User: What is the target?

Reply: It is a polymerase nucleotidyl transferase domain-containing protein from the DPANN group.

User: Where does the nanobody sit? Here are the sequences.

Target: MGWREDLDRFRGLVEKEYSPEKIILFGSRARGDEFTDSDVDLLIVSEKFENMSFRERMIKMQFLWEGDELLEALCYTPDEFEKKKRQFGIVKKGVEEGIAI

Starting nanobody: QVQLVESGGGSVQAGGSLRLSCAASGSGFSLFLLGWYRQAPGKQRELVAAIASNGETDYADFVKGRFTISRDNAKNTVYLQMNSLKPEDTAVYYCKAKSPRRLPDLDKYAYWGQGTQVTVSS

Co-folded model of the target and the binder:
């Protein structure tokens, strides 16, 4: 029932389906300053996203997420991730401040 | 601010069919990810089927084409058509609604129904 247990289950499902190179938890739950209703913020990097639109990726993650919290999953191919992490914005901050899980 | 009420459960012989309904009150239904879960005695609750706001669906492997999830946003209702029922499908079935984002009238992001019993006799 806790968000960490839900995250561990989600990670297992994502690993099985998408063989991700990285899963990074960021935001308040990575810093440890979250409220009960805070989002679960993730960066997920996988070659298997190549033929999926960004919206399709997000919907698939929502199906896998069984927690009650709002999931914010940013899903990139490795090439997209490398480009995005060099730009100012949420991906660069997530890489700098997040926790690989 | 959201209440979910399941109906349509009952007893049926193996091979039979049932249609579960889950009526929602409150706002935001058309945006929710909707799902059916089940829990048999002594087992963990497990996902049966889910349907996203755009109509895309996902099914547990054990469903094997026997069940169909659908939604009617005008009626604030999600359905589970269950065909070719087996005794192994005996469980309490729960409706779940999950918001994909923060909405002004919601007090939480996930809501559960009270459940409806499905019993399949051999």
């Amino acid at each position: 029932m806790g968000w960490r247990e839900d995250l561990d289950r989600f990670r297992g499902l994502v690993e099985k389906e998408y063989s991700p190179e990285k899963i990074i938890l960021f935001g308040s739950r990575a810093r440890g300053d979250e409220f009960t209703d805070s989002d679960v913020d993730l960066l997920i990097v996988s070659e298997k996203f190549e033929n999926m639109s960004f919206r399709e990726r997000m919907i698939k993650m929502q199906f896998l997420w069984e927690g009650d919290e709002l999931l914010e999953a940013l899903c990139y191919t490795p090439d997209e991730f490398e480009k995005k992490k060099r730009q100012f914005g949420i991906v660069k901050k997530g890489v700098e401040e997040g926790i690989a899980i | 601010q959201v209440q979910l009420v399941e109906s349509g459960g009952g007893s049926v012989q193996a091979g039979g069919s049932l249609r579960l309904s889950c009526a929602a009150s409150g706002s935001g239904f058309s945006l929710f990810l909707l799902g059916w879960y089940r829990q048999a005695p002594g087992k963990q609750r497990e996902l049966v089927a889910a349907i996203a706001s755009n109509g895309e669906t996902d099914y547990a492997d054990f469903v094997k084409g026997r069940f169909t999830i659908s939604r009617d946003n005008a009626k604030n209702t999600v359905y589970l058509q269950m065909n070719s029922l087996k005794p192994e499908d005996t469980a309490v079935y729960y409706c779940k609604a999950k918001s994909p984002r923060r909405l002004p009238d919601l007090d939480k992001y996930a809501y559960w129904g009270q459940g409806t019993q499905v019993t399949v006799s051999s």

Reply: It covers the target's helix bearing Ile59, Gln62 and Phe63, and the following acidic loop through Leu70. Numbering is sequential along each chain, without an antibody scheme. All structures and binding outcomes here come from modeling rather than measurement. Each variant is compared with the parent, the best design so far.

User: Is it correct that p.Ser53Ile with p.Ala110Leu outperforms the parent?

Reply: No, it is predicted to bind far worse. Binder Ser53 grazes target Arg55, and binder Ala110 rests against target Asp68. The variant has no reliable placement; either larger side chain might crowd the interface.

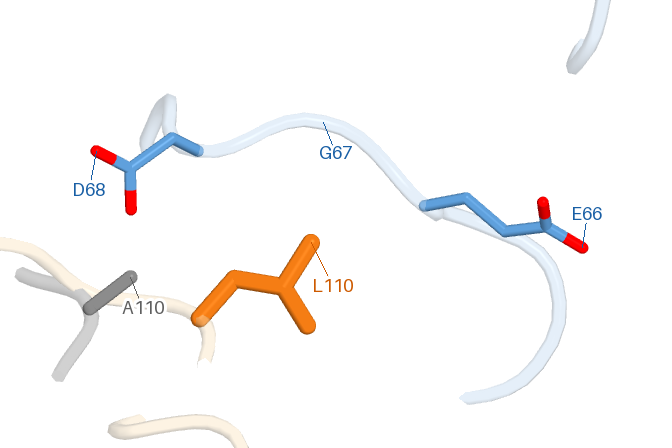
The p.Ala110Leu substitution near target Glu66, Gly67 and Asp68, with the old side chain gray, the new one orange and target residues blue. Each close-up shows one of several predicted models, with close polar atoms joined by dashes; the text counts only contacts that most of the models share.

User: Does p.Glu56Val with p.Lys98Ile cost any binding?

Reply: Yes, predicted binding falls. Binder Glu56 pairs with target Lys60, while binder Lys98 hydrogen-bonds to the target backbone at Gln62 and Trp65. Neither hydrocarbon replacement can do that, which may explain the uncertain docking.

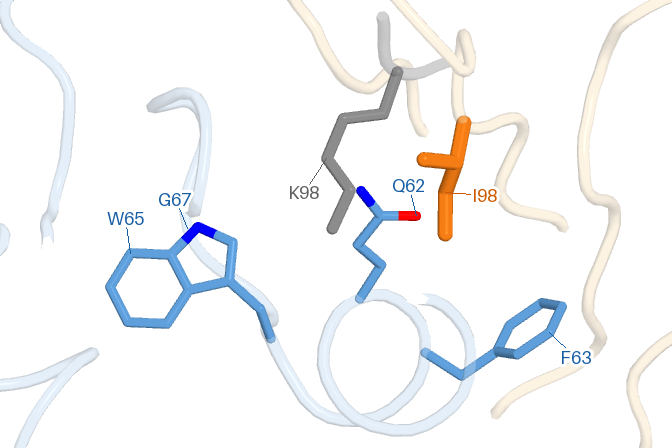
The p.Lys98Ile substitution near target Gln62, Phe63 and Trp65.

User: Is the effect of p.Ser99Trp positive, negative or null?

Reply: Negative, as predicted. Ser99 in CDR3 only skims target Leu70. Tryptophan yields no dependable pose, perhaps because its bulk disturbs the binder's loop.

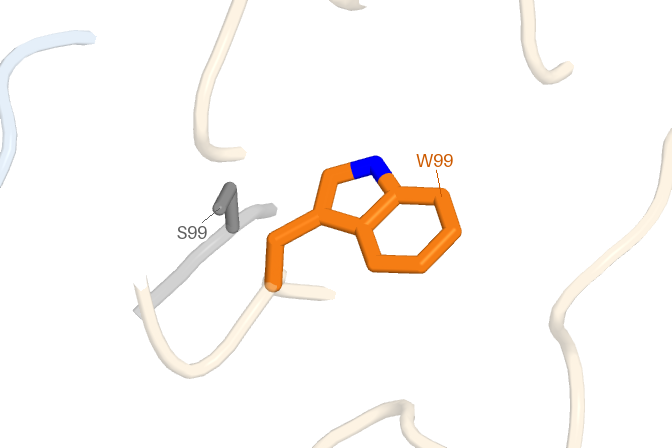
The p.Ser99Trp substitution, with no target residue close enough to draw.

User: Does p.Arg101Val outperform the parent?

Reply: No, it underperforms in the prediction. Binder Arg101 hardly reaches target Leu70, yet valine leaves the placement unresolved. The contacts do not explain this.

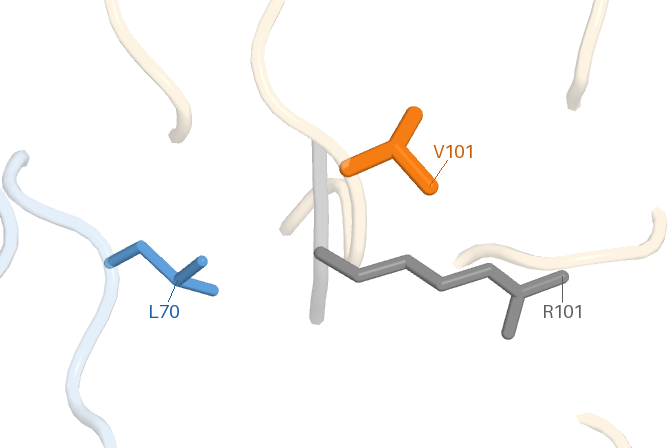
The p.Arg101Val substitution near target Leu70.

User: Does p.Thr57Tyr cost anything?

Reply: Yes, the predicted loss is large. Thr57 in CDR2 just brushes target Phe63. Tyrosine gives no trustworthy complex, so the ring may not fit.

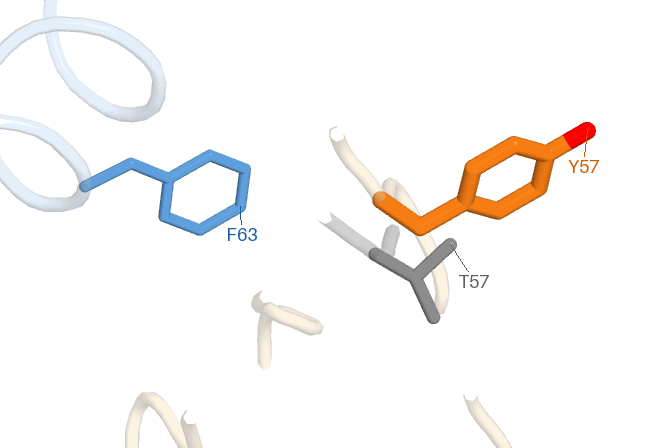
The p.Thr57Tyr substitution near target Phe63.

User: What is the effect of p.Leu33Phe?

Reply: Essentially null for predicted affinity. Leu33 in CDR1 lies against target Gln62 and Phe63. Phenylalanine keeps both and reaches Ile59, while binder Trp112 gains a hydrogen bond to target Asp68. Either hydrophobic residue seems adequate, and the parent keeps leucine.

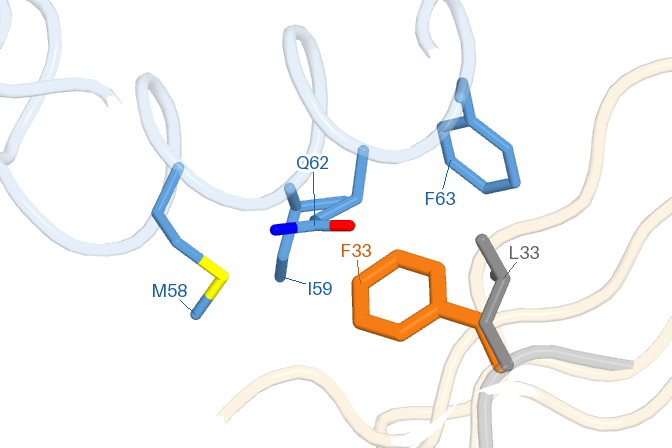
The p.Leu33Phe substitution near target Ile59, Gln62 and Phe63.

User: Does p.Leu33Gln with p.Ser99Gln beat the parent?

Reply: No, modeled binding is far worse, with no settled pose. A polar amide may cover target Phe63 less well than binder Leu33 does, but the substitution at 99, near target Leu70, could also contribute.

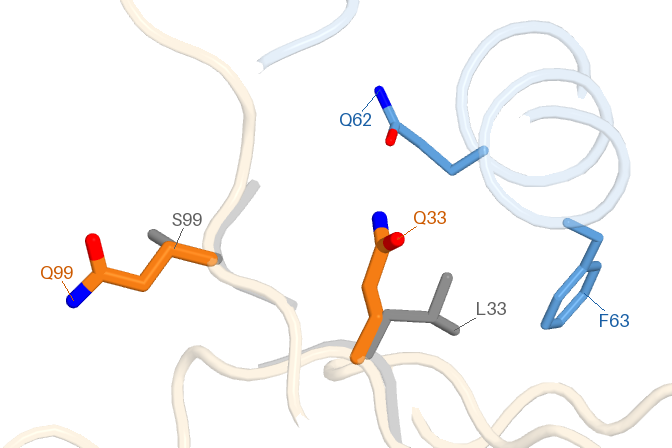
The p.Leu33Gln and p.Ser99Gln variant laid onto the parent's pose, near target Gln62 and Phe63.

User: Is there a cost to p.Asp58Pro?

Reply: Yes, expected binding weakens. Binder Asp58 leans on target Phe63. Proline lacks a backbone NH and may distort this CDR2 strand, though the pose is too uncertain to tell.

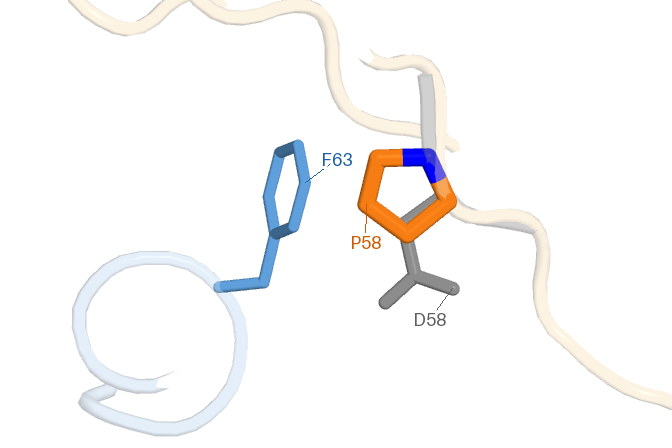
The p.Asp58Pro variant laid onto the parent's pose, near target Phe63.

User: Is p.Asn54Asp with p.Ser99Ile positive, negative or null?

Reply: The prediction is negative. Binder residue 54 trades contact with target Ile59 for a salt bridge to Arg55, while Ile99 still only skims target Leu70. Binder Ala52 and Glu56 lose target Phe63, and Glu56 cedes target Lys60 to binder Asp58 and approaches the target's own Glu56. That lost packing and repulsion may outweigh the new bonds.

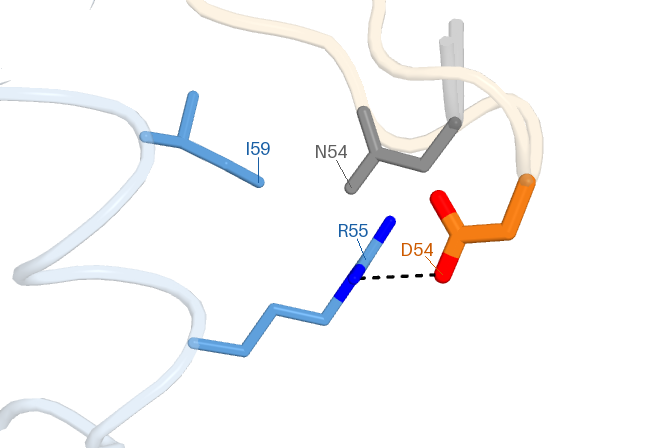
The p.Asn54Asp substitution near target Arg55 and Ile59.

User: Does p.Tyr109Ser do better than the parent?

Reply: No, it is predicted to do worse. Tyr109 in CDR3 rests on target Leu70. Serine gives no credible pose, possibly because it removes that packing without compensation.

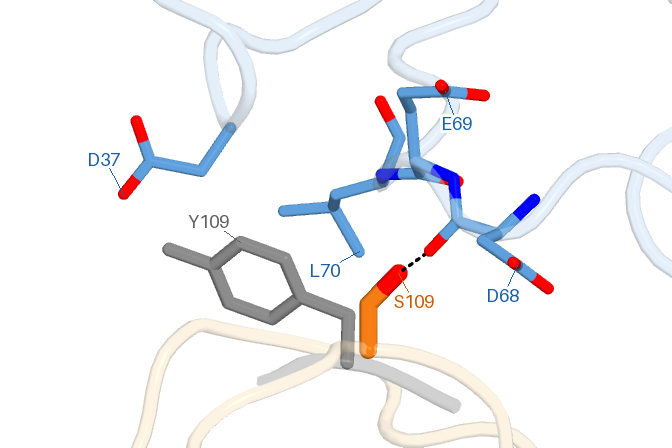
The p.Tyr109Ser substitution near target Asp68, Glu69 and Leu70.

User: Does p.Asp58Arg cost any binding?

Reply: No, it brings a large predicted gain and becomes the parent. Binder Arg58 keeps aspartate's contact with target Phe63 and adds a salt bridge to Glu17. Its long chain can apparently cover the ring while delivering a positive charge to the acid. Binder Tyr109 also gains contact with target Glu69.

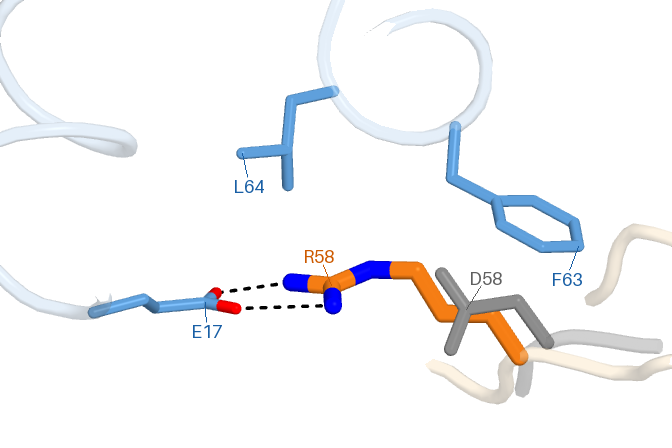
The p.Asp58Arg substitution near target Glu17, Phe63 and Leu64.

User: What effect does p.Asn54Arg with p.Tyr109Gly have?

Reply: A positive one on predicted binding, and both substitutions are carried forward. Binder Gly109 gives up tyrosine's packing on target Glu69 and Leu70 for a backbone-to-backbone hydrogen bond with Asp68. Binder residue 54 moves from grazing target Ile59 to lying against Arg55, despite their like charges. Binder Ser53 now hydrogen-bonds to that arginine, binder Glu56 switches to it from Lys60, and binder Ala52 meets target Ile59. This variant alone cannot apportion the credit.

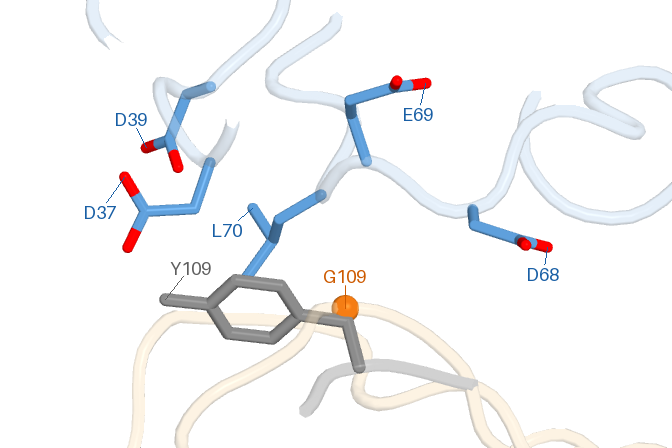
The p.Tyr109Gly substitution near target Asp68, Glu69 and Leu70.

User: Is it correct that p.Pro100Leu outperforms this parent?

Reply: No, predicted performance is on par, so proline stays. Binder Pro100 only brushes target Gln62 and Leu71. Leucine settles against Met58 and Gln62, but that extra contact brings no evident benefit.

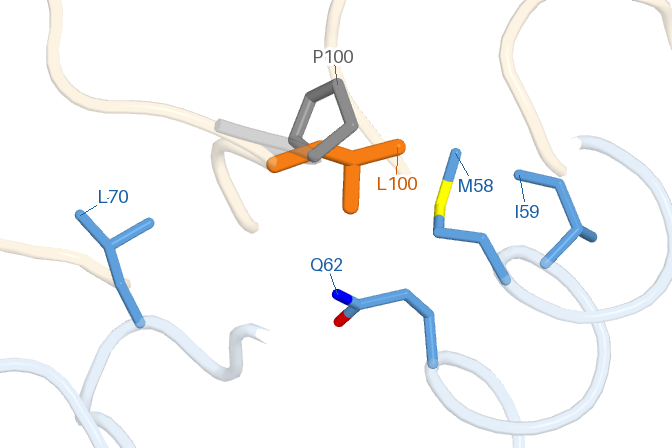
The p.Pro100Leu substitution near target Met58 and Gln62.

User: Does p.Arg54Gly cost anything?

Reply: No, modeled binding holds, and the parent is unchanged. Binder Gly54 scarcely meets target Arg55, so packing and repulsion disappear together and may cancel. Arginine appears dispensable, which points to Gly109 as the likelier source of the earlier gain.

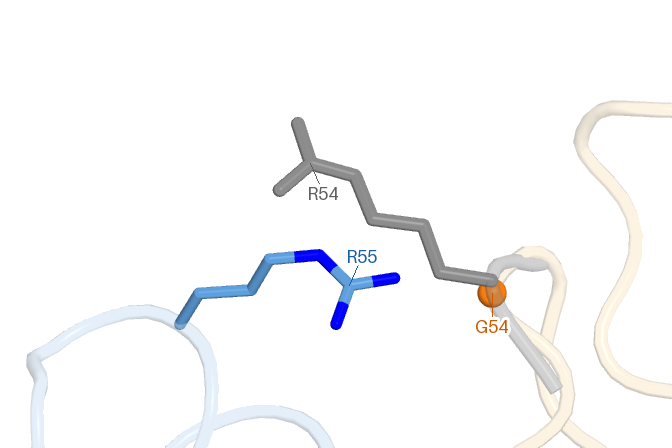
The p.Arg54Gly substitution near target Arg55.

User: Is p.Gly109Asp positive, negative or null?

Reply: Strongly negative in the prediction. Binder Asp109 touches target Leu70, but the backbone bonds from binder residues 109 and 110 to target Asp68 vanish. Binder Ser53 also loses its bond to target Arg55, and Lys98 its bond to the target's Gln62 backbone. Since tyrosine and serine also lack glycine's freedom, a close backbone approach may be what matters, with aspartate adding repulsion from the acidic loop.

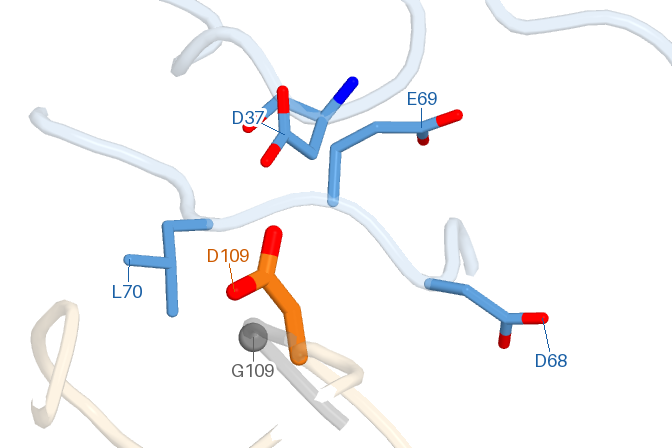
The p.Gly109Asp substitution near target Asp68, Glu69 and Leu70.

User: Does p.Lys98Gln outperform the parent?

Reply: Yes, it is predicted to bind better and becomes the parent. Binder Gln98 keeps lysine's hydrogen bonds to target Gln62, both side chain and backbone, but releases Trp65. Binder Lys96 shifts from the target's Glu66 backbone to that of Trp65. A neutral amide may be easier to bury than a charge, while still bonding as isoleucine cannot.

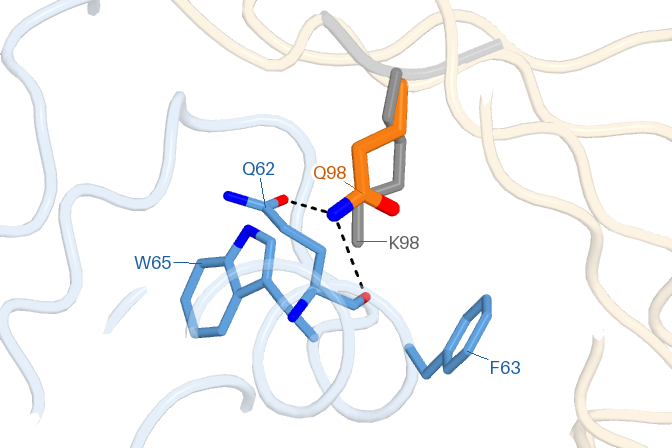
The p.Lys98Gln substitution near target Gln62, Phe63 and Trp65.

User: Does p.Glu56Gln cost any binding?

Reply: Yes, predicted binding drops, so glutamate stays. Binder Gln56 lies against target Phe63 instead of forming a salt bridge with Arg55, and binder Ala52 loses target Ile59. The side chains are similar in size, suggesting that the charge matters.

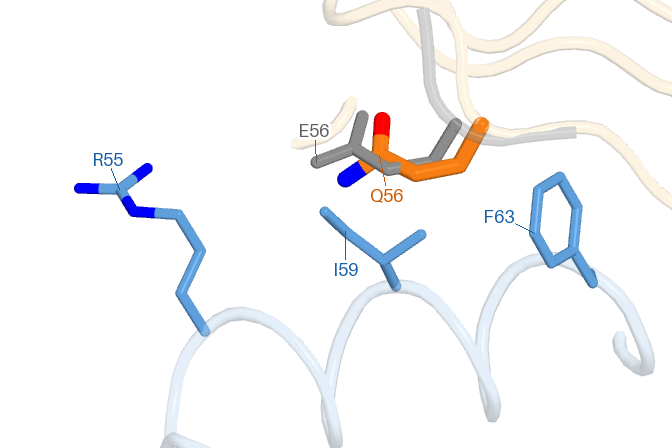
The p.Glu56Gln substitution near target Arg55, Ile59 and Phe63.

User: Which design is best overall?

Reply: The one carrying p.Asn54Arg, p.Asp58Arg, p.Lys98Gln and p.Tyr109Gly. It has a confidently modeled interface and is predicted to bind far better than the start.

Final nanobody: QVQLVESGGGSVQAGGSLRLSCAASGSGFSLFLLGWYRQAPGKQRELVAAIASRGETRYADFVKGRFTISRDNAKNTVYLQMNSLKPEDTAVYYCKAQSPRRLPDLDKGAYWGQGTQVTVSS

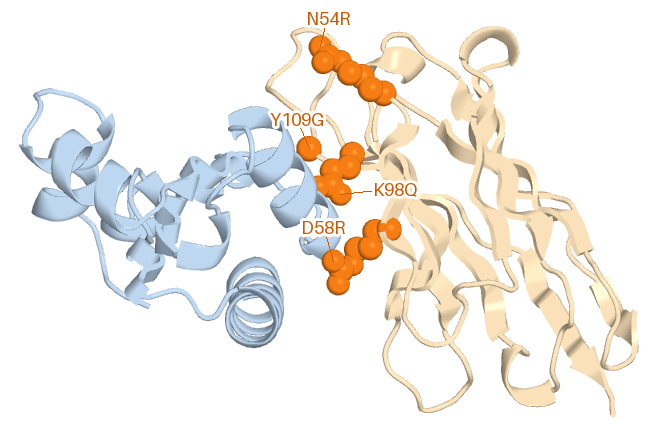
The whole final complex, with the target pale blue, the binder pale orange and side chains that differ from the start as orange spheres.

User: What does this target want from a binder?

Reply: The predictions favor covering target Phe63 with a hydrophobic residue at binder 33 and flanking it with complementary charges: binder Arg58 for target Glu17, and binder Glu56 for target Arg55. They favor glutamine at binder 98 for target Gln62, and glycine at 109, letting the backbone there and at Ala110 bond to target Asp68. Binder Lys96 bonds to the same loop and Arg102 pairs with target Asp39, though neither is varied.

Binder positions 54 and 100 show some tolerance. The predictions disfavor neutralizing Glu56, proline at 58, aspartate at 109, valine at 101, and large aromatic rings at 57 or 99.